The surface covered on this target, a DUF6953 family protein from Paenibacillus, is built from strands, their connecting loops and neighboring helices. The binder is a 120-residue nanobody. The structures and binding effects described here, however plausible, are computed rather than measured.

Target sequence: MNAKQVAMWLYNKVLDEEVVFQYHAVREIEEKFGEKFVYINKNGNKAINEKVTKAFREINVEGKVQWDALGYKWVLMLSDDEAEDLLKKL

Starting nanobody: EVQLVESGGGLVQPGGSLRLSCAASGFISSIYNMAWFRQAPGKEREFVAESFSNGGKRYGASVVGRFTMSRDDSKNTVYLQMNSLRAEDTAVYYCAAAVRVEDDDYTHYWGQGTLVTVSS

Numbering runs sequentially along each chain, without an antibody scheme. At the start, all three CDRs meet the target's strand and loop from Q66 to Y72, and CDR3 also reaches its Y39 and K42. Each variant is made from, and compared with, the best design so far, the incumbent. Replacements are always in the binder.

## Variant 1: R58→K and Y106→E

R58 in CDR2 lies against the target's V75, near the like-charged K73, while Y106 in CDR3 rests on its W67 and A69. The pair is predicted to worsen binding. No reliable pose emerges. Putting a carboxylate on a nonpolar patch is a plausible cost, but the two effects cannot be separated.

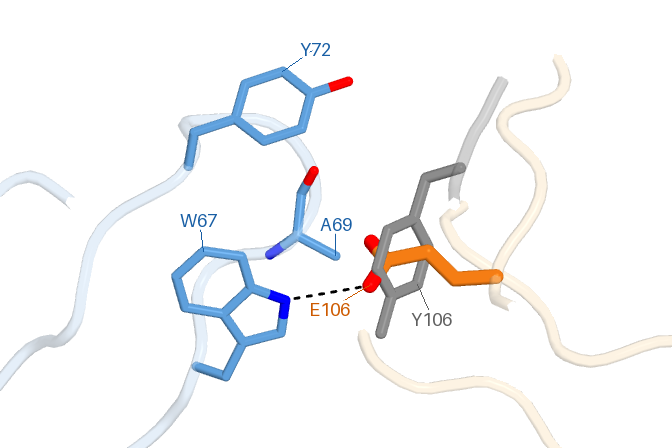
Y106→E beside target W67, A69 and Y72, with the old side chain gray, the new one orange and target residues blue. In every panel, a dashed line is a polar contact in that particular model; a bond that most other predictions lack is treated as absent in the text.

## Variant 2: F52→I

F52 in CDR2 spreads its ring over the target's Q66, D68 and M77. This replacement decreases the predicted affinity. The variant cannot be placed with confidence, perhaps because, in this setting, a smaller, branched side chain covers that surface less well.

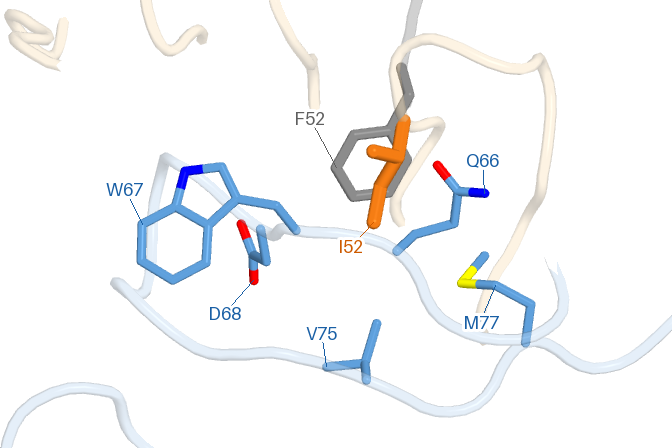
F52→I with target Q66, W67, D68, V75 and M77.

## Variant 3: G56→S

G56 in CDR2 only grazes the target's M77. Introduced into the incumbent, serine produces a gain in modelled binding and is carried forward. It brushes Q66 as well as M77, and binder F52 picks up W67. However, binder Y32 loses its hydrogen bonds to Q66 and the W67 backbone, and N33 stops packing against L70, so the contacts do not readily explain the gain.

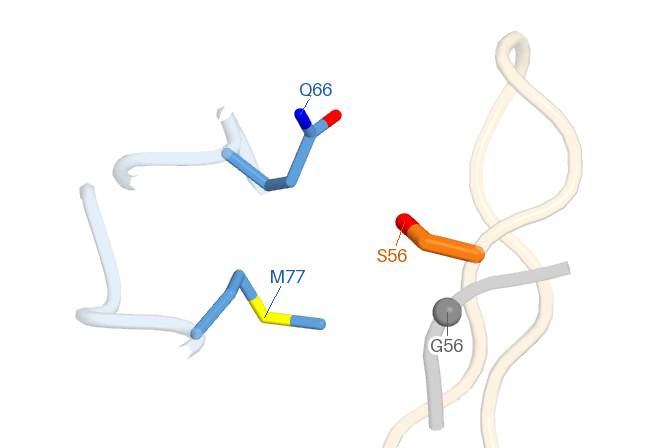
G56→S with target Q66 and M77.

## Variant 4: E50→A

The binder's E50, in CDR2, presses against the target's D68, acid beside acid. Introducing alanine sharply lowers the predicted affinity, and no dependable pose remains. Removing a like charge might look helpful, but the glutamate may fill space or support the binder's own loops.

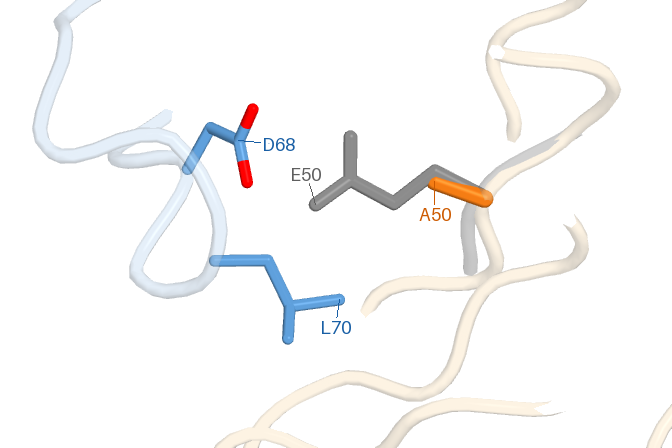
E50→A, laid onto the earlier design's pose, with target D68 and L70.

## Variant 5: D103→Y and Y106→F

In CDR3, D103 has no stable contact. Y106 lies against the target's W67, A69 and Y72, hydrogen-bonding to W67 and, through its backbone, to Y72. The variant is classed as affinity-lowering in the prediction, and its placement is uncertain. Phenylalanine lacks the tyrosine hydroxyl, though the new bulk at 103 could equally be responsible.

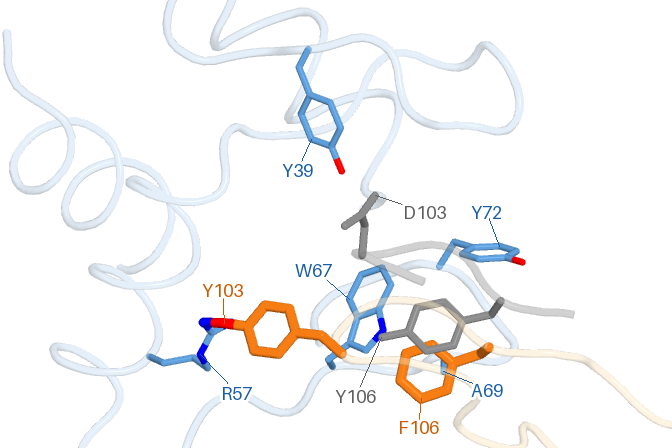
Y106→F and D103→Y with target Y39, R57, W67, A69 and Y72.

## Variant 6: A35→W and E50→S

A35 in CDR1 just reaches the target's L70, and binder E50 still sits against D68. Together the replacements are expected to weaken binding greatly. There is no trustworthy pose. Tryptophan may crowd L70, but shortening E50 was already costly on its own and might suffice here.

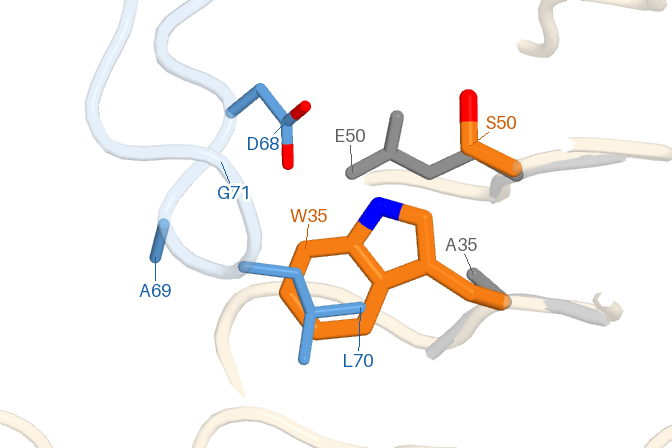
A35→W and E50→S, laid onto the earlier design's pose, with target D68, A69, L70 and G71.

## Variant 7: Y32→S

Y32 in CDR1 now packs against the target's W67 and A69 without hydrogen bonds. The change leaves predicted affinity about the same and is not kept. Serine makes only glancing contact with A69, but binder N33 gains packing there and a hydrogen bond to the W67 backbone, which may compensate for the lost ring.

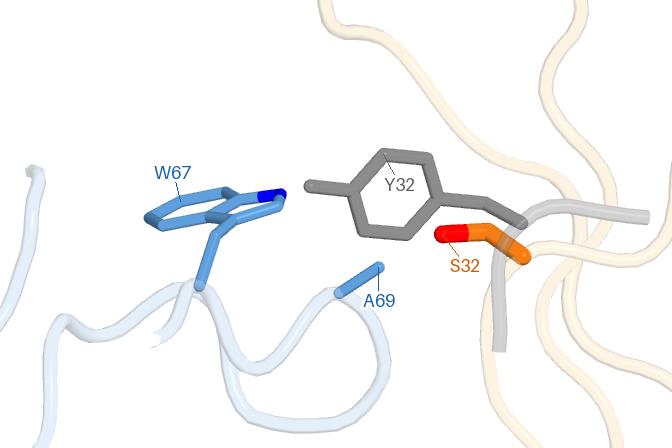
Y32→S with target W67 and A69.

## Variant 8: N33→Q and D105→E

N33 in CDR1 skims the target's D68, A69 and L70, while D105 in CDR3 hydrogen-bonds to its N43. The pair produces a predicted gain in binding and joins the incumbent.

Q33 hydrogen-bonds to D68 and the backbone of A69 and L70, and packs against D68 and L70, whereas E105 finds no steady partner. Binder Y32 recovers both hydrogen bonds and N54 bonds to Q66, although F52, A98 and Y106 each give up a contact. The extra methylene at 33 seems to bring the amide within reach of the loop, but neither replacement is tested alone.

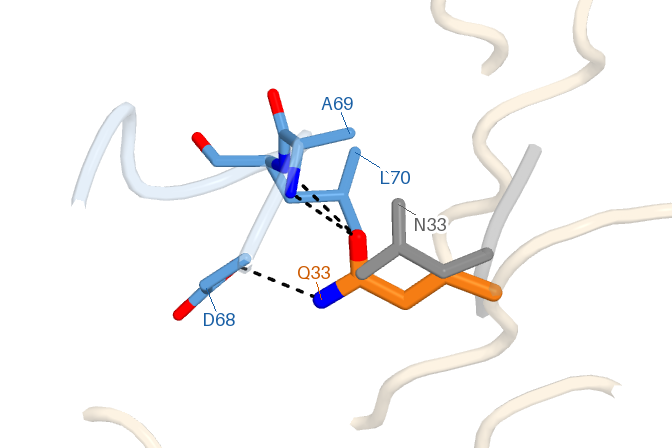
N33→Q with target D68, A69 and L70.

## Variant 9: Y32→M, R58→K and D104→E

Y32 packs against the target's W67 and A69 and bonds to Q66 and the W67 backbone. R58 now forms a salt bridge with D68, and D104 in CDR3 engages the helix residues T53 and R57. Introducing all three causes a large drop in computed affinity, with no convincing pose. Methionine cannot supply a tyrosine's hydroxyl, and the other two preserve charge but alter reach, so any could contribute.

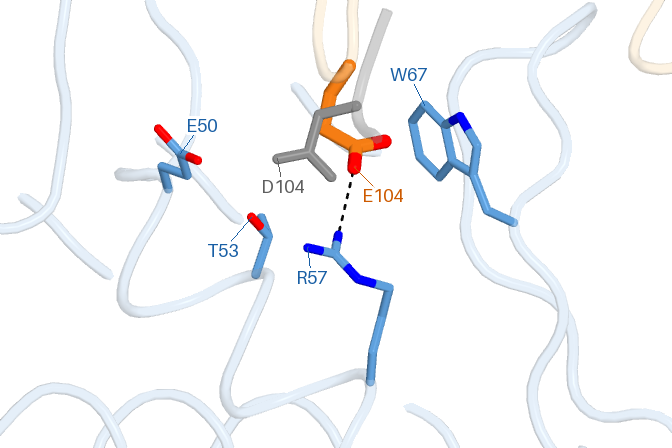
D104→E with target E50, T53, R57 and W67.

## Variant 10: F52→I

In the current incumbent, F52 covers the target's Q66 and D68. The variant comes out as affinity-lowering in the model. Isoleucine only brushes Q66 and W67, and binder Y32 loses its bond to Q66, suggesting that the ring helps seat its neighbors in this background.

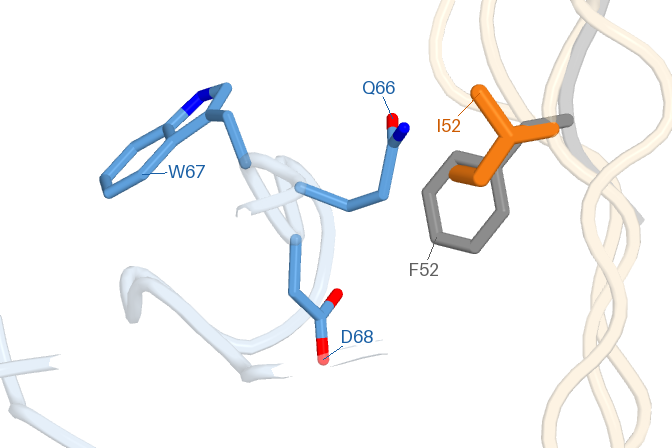
F52→I with target Q66, W67 and D68.

## Variant 11: Y32→Q, N54→D and H108→N

Y32 and CDR2's N54 both hydrogen-bond to the target's Q66, with Y32 also holding W67 and A69. H108 in CDR3 bonds to the A69 backbone and packs against L70 and Y72. This combination is predicted to make binding much worse. D54 retains its bond, but Q32 loses steady contact and N108 keeps only L70, which binder F37 now also touches. Losing two rings beside the target's loop is the likeliest explanation.

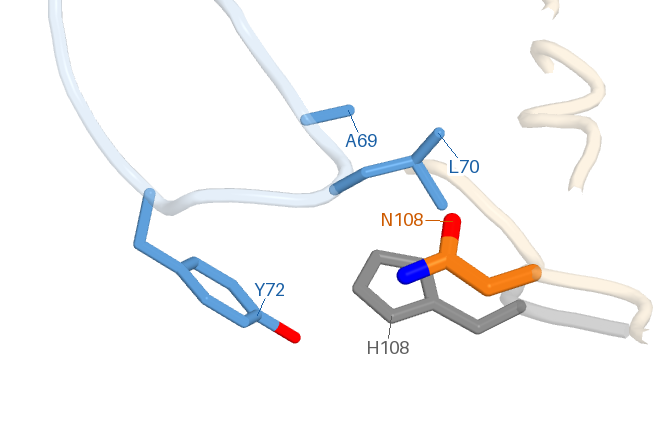
H108→N with target A69, L70 and Y72.

## Variant 12: Y32→F and Q33→R

These CDR1 neighbors together hydrogen-bond along the target from Q66 to L70. Replacing both markedly decreases the predicted affinity and leaves the pose unresolved. Arginine could in principle pair with D68, but it may be too long here and lacks glutamine's acceptor oxygen, while phenylalanine removes a hydroxyl.

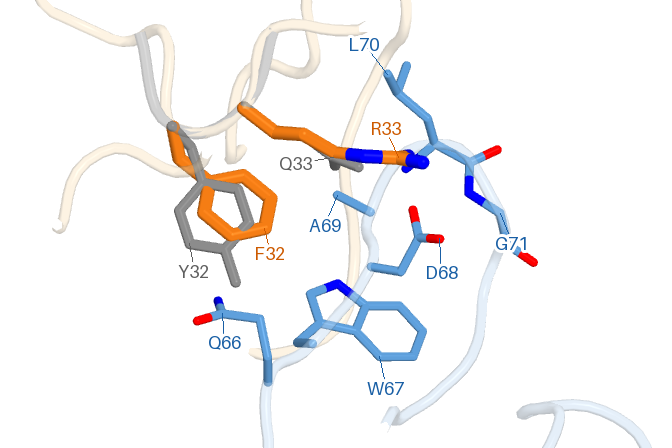
Q33→R and Y32→F, laid onto the earlier design's pose, with target Q66, W67, D68, A69, L70 and G71.

## Variant 13: I28→T, S56→H and D104→Y

I28 in CDR1 makes no lasting contact, and S56 grazes the target's Q66 and M77. D104 hydrogen-bonds to T53 and forms a salt bridge with R57. The three yield a gain in modelled binding and are all retained.

T28 stays clear of the target. H56 bonds to Q66 and lies against M77, and Y104 packs against T53, W67 and W74, hydrogen-bonding to the last. Covering that largely aromatic surface may be worth more than the salt bridge, though H56 could share the credit.

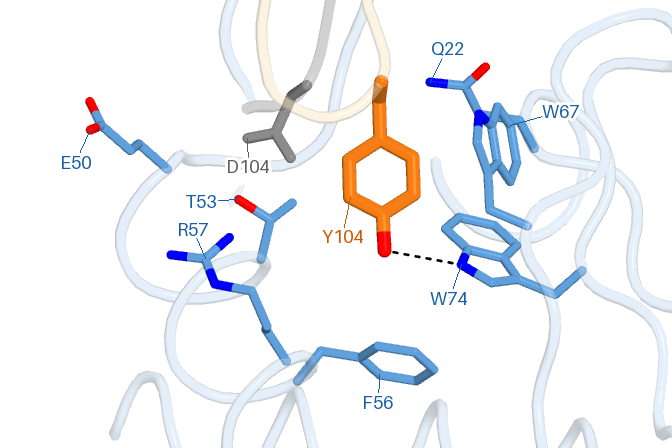
D104→Y with target Q22, E50, T53, F56, R57, W67 and W74.

## Variant 14: Q33→L

Q33 bonds to the target's D68 and the backbone of A69 and L70, and packs against L70. Introducing leucine severely reduces the expected affinity, and no pose is well supported. Leucine offers comparable bulk but no side-chain hydrogen bonds, so this single replacement argues that the amide matters.

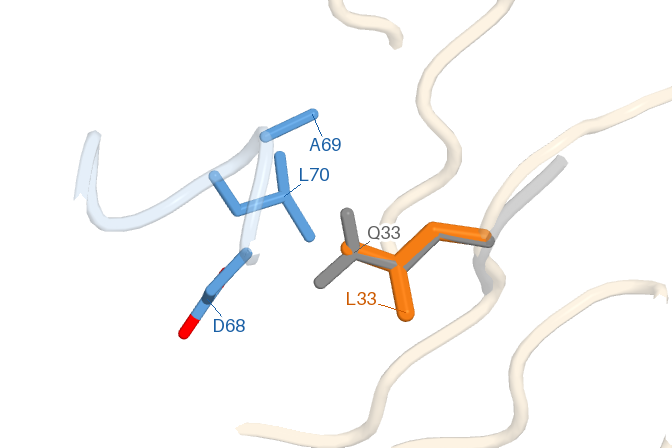
Q33→L with target D68, A69 and L70.

## Variant 15: A35→I and N54→Q

A35 sits at the edge of contact with the target's L70, and N54 hydrogen-bonds to its Q66. The prediction marks this variant as strongly affinity-lowering. I35 does pack against L70, but binder Q33 and A96 lose their hold on it, and Q54 has no stable partner. New contacts from F52 to M77 and H56 to the target's G63 evidently do not compensate. Bulk at 35 may push the loop away, although the lost bond at 54 may also count.

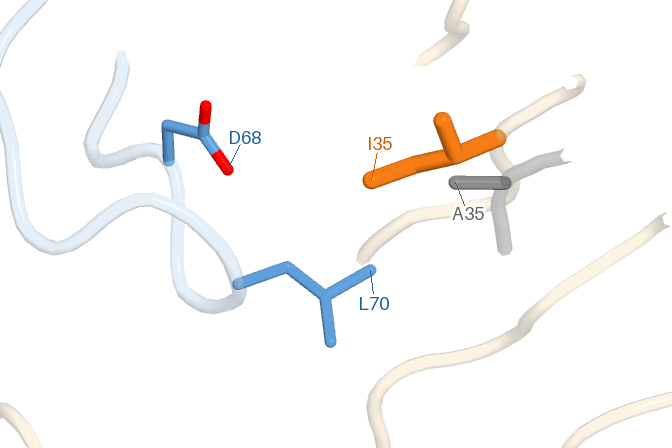
A35→I with target D68 and L70.

## Variant 16: F52→I and R58→S

F52 lies on the target's Q66 and D68. R58 forms a salt bridge with D68 and touches V75, but sits near the positive K73. The pair is predicted to improve binding and becomes the incumbent.

I52 packs against Q66, and S58 makes no steady contact. Binder A98 regains A69 and E102 gains Y39 and N41, while H56 and Y104 lose their bonds to Q66 and W74. Since F52→I alone was unfavorable in earlier backgrounds, its effect probably depends on context. Removing the arginine beside K73 may help, or H56, which now covers M77, may make the ring dispensable.

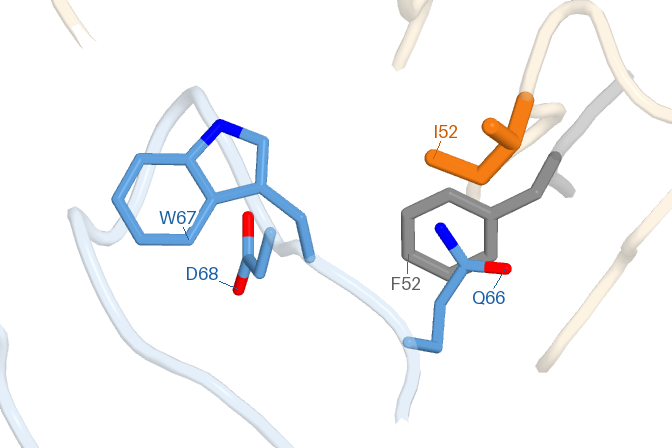
F52→I with target Q66, W67 and D68.

## Variant 17: Y32→N, Q33→R and E102→D

Y32 and Q33 still hold the target's Q66 to L70 stretch. E102 in CDR3 bonds to Y39 and the K42 backbone and packs against N41 and K42. These changes decrease predicted affinity steeply, with no credible pose. They disturb the CDR1 hydrogen bonds and shorten a CDR3 contact at once, so the cause cannot be assigned.

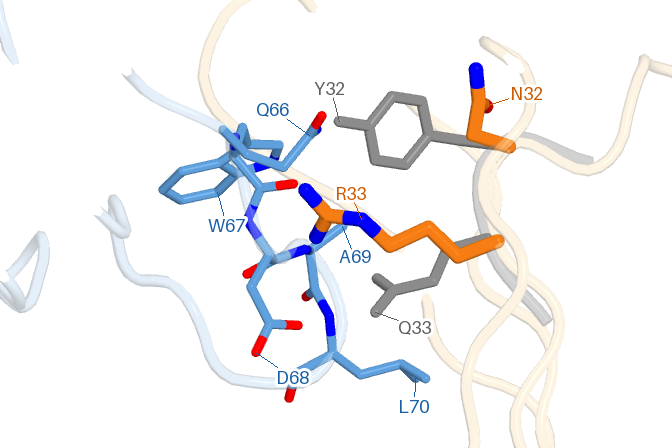
Q33→R and Y32→N, laid onto the earlier design's pose, with target Q66, W67, D68, A69 and L70.

## Variant 18: T28→I, E102→D and Y104→D

T28 is out of contact, and E102 engages the target's Y39, N41 and K42. Y104 packs against T53, W67 and W74, with a backbone hydrogen bond to Q22. The variant brings a large loss in computed binding. I28 remains out of contact, D102 loses its partners and D104 keeps only T53. Binder D103 also loses its bond to T53, and E105 its bonds to N41 and N43. The shorter side chains seem to loosen this whole stretch of CDR3.

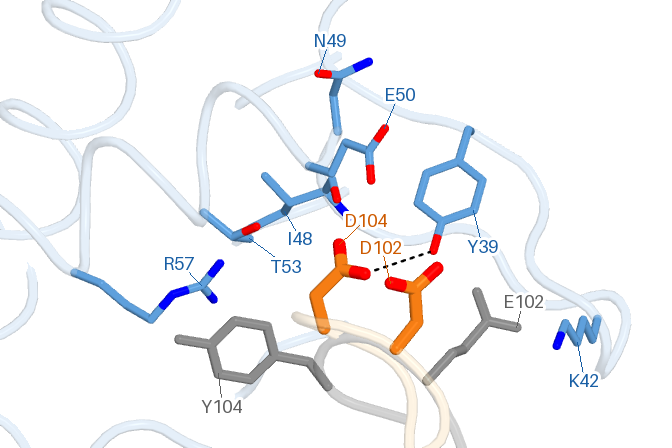
Y104→D and E102→D with target Y39, K42, I48, N49, E50, T53 and R57.

## The resulting design

The best design overall is variant 16, carrying I28→T, N33→Q, F52→I, G56→H, R58→S, D104→Y and D105→E. It is predicted to bind far better than the start, with a confidently modelled interface.

Final nanobody: EVQLVESGGGLVQPGGSLRLSCAASGFTSSIYQMAWFRQAPGKEREFVAESISNGHKSYGASVVGRFTMSRDDSKNTVYLQMNSLRAEDTAVYYCAAAVRVEDYEYTHYWGQGTLVTVSS

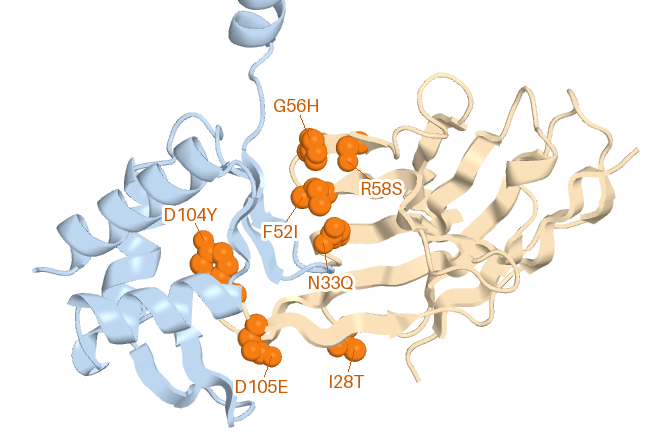
The final complex, with the target pale blue, the binder pale orange and side chains that differ from the start as orange spheres.

## What this target wants

The predictions favor a close, partly polar fit around the target's Q66 to Y72 segment. The clearest preference is for glutamine at binder position 33, bonding to D68 and the loop backbone. Around it, the favored design places rings at Y32, Y106 and H108, and small alanines at 35, 96 and 98 near L70. Serine was tolerated at 32, but in a background where the tyrosine made no hydrogen bonds. In CDR2, N54 supplies a short amide for Q66 and H56 covers M77, while isoleucine at 52 was favored only in the later background, alongside S58.

In CDR3, the models favor an aromatic Y104 against the target's T53, W67 and W74. Flanking it are acids: E102 and E105 reach the region from Y39 to N45, and D103 pairs with R57.

The predictions discourage leucine at 33 and trimming binder E50, despite its like-charged neighbor. More tentatively, because these came with other replacements, they disfavor arginine at 33, bulk at 35, shortening E102 and removing the CDR3 rings. Fit and hydrogen-bond reach appear to be better guides on this surface than charge pairing alone.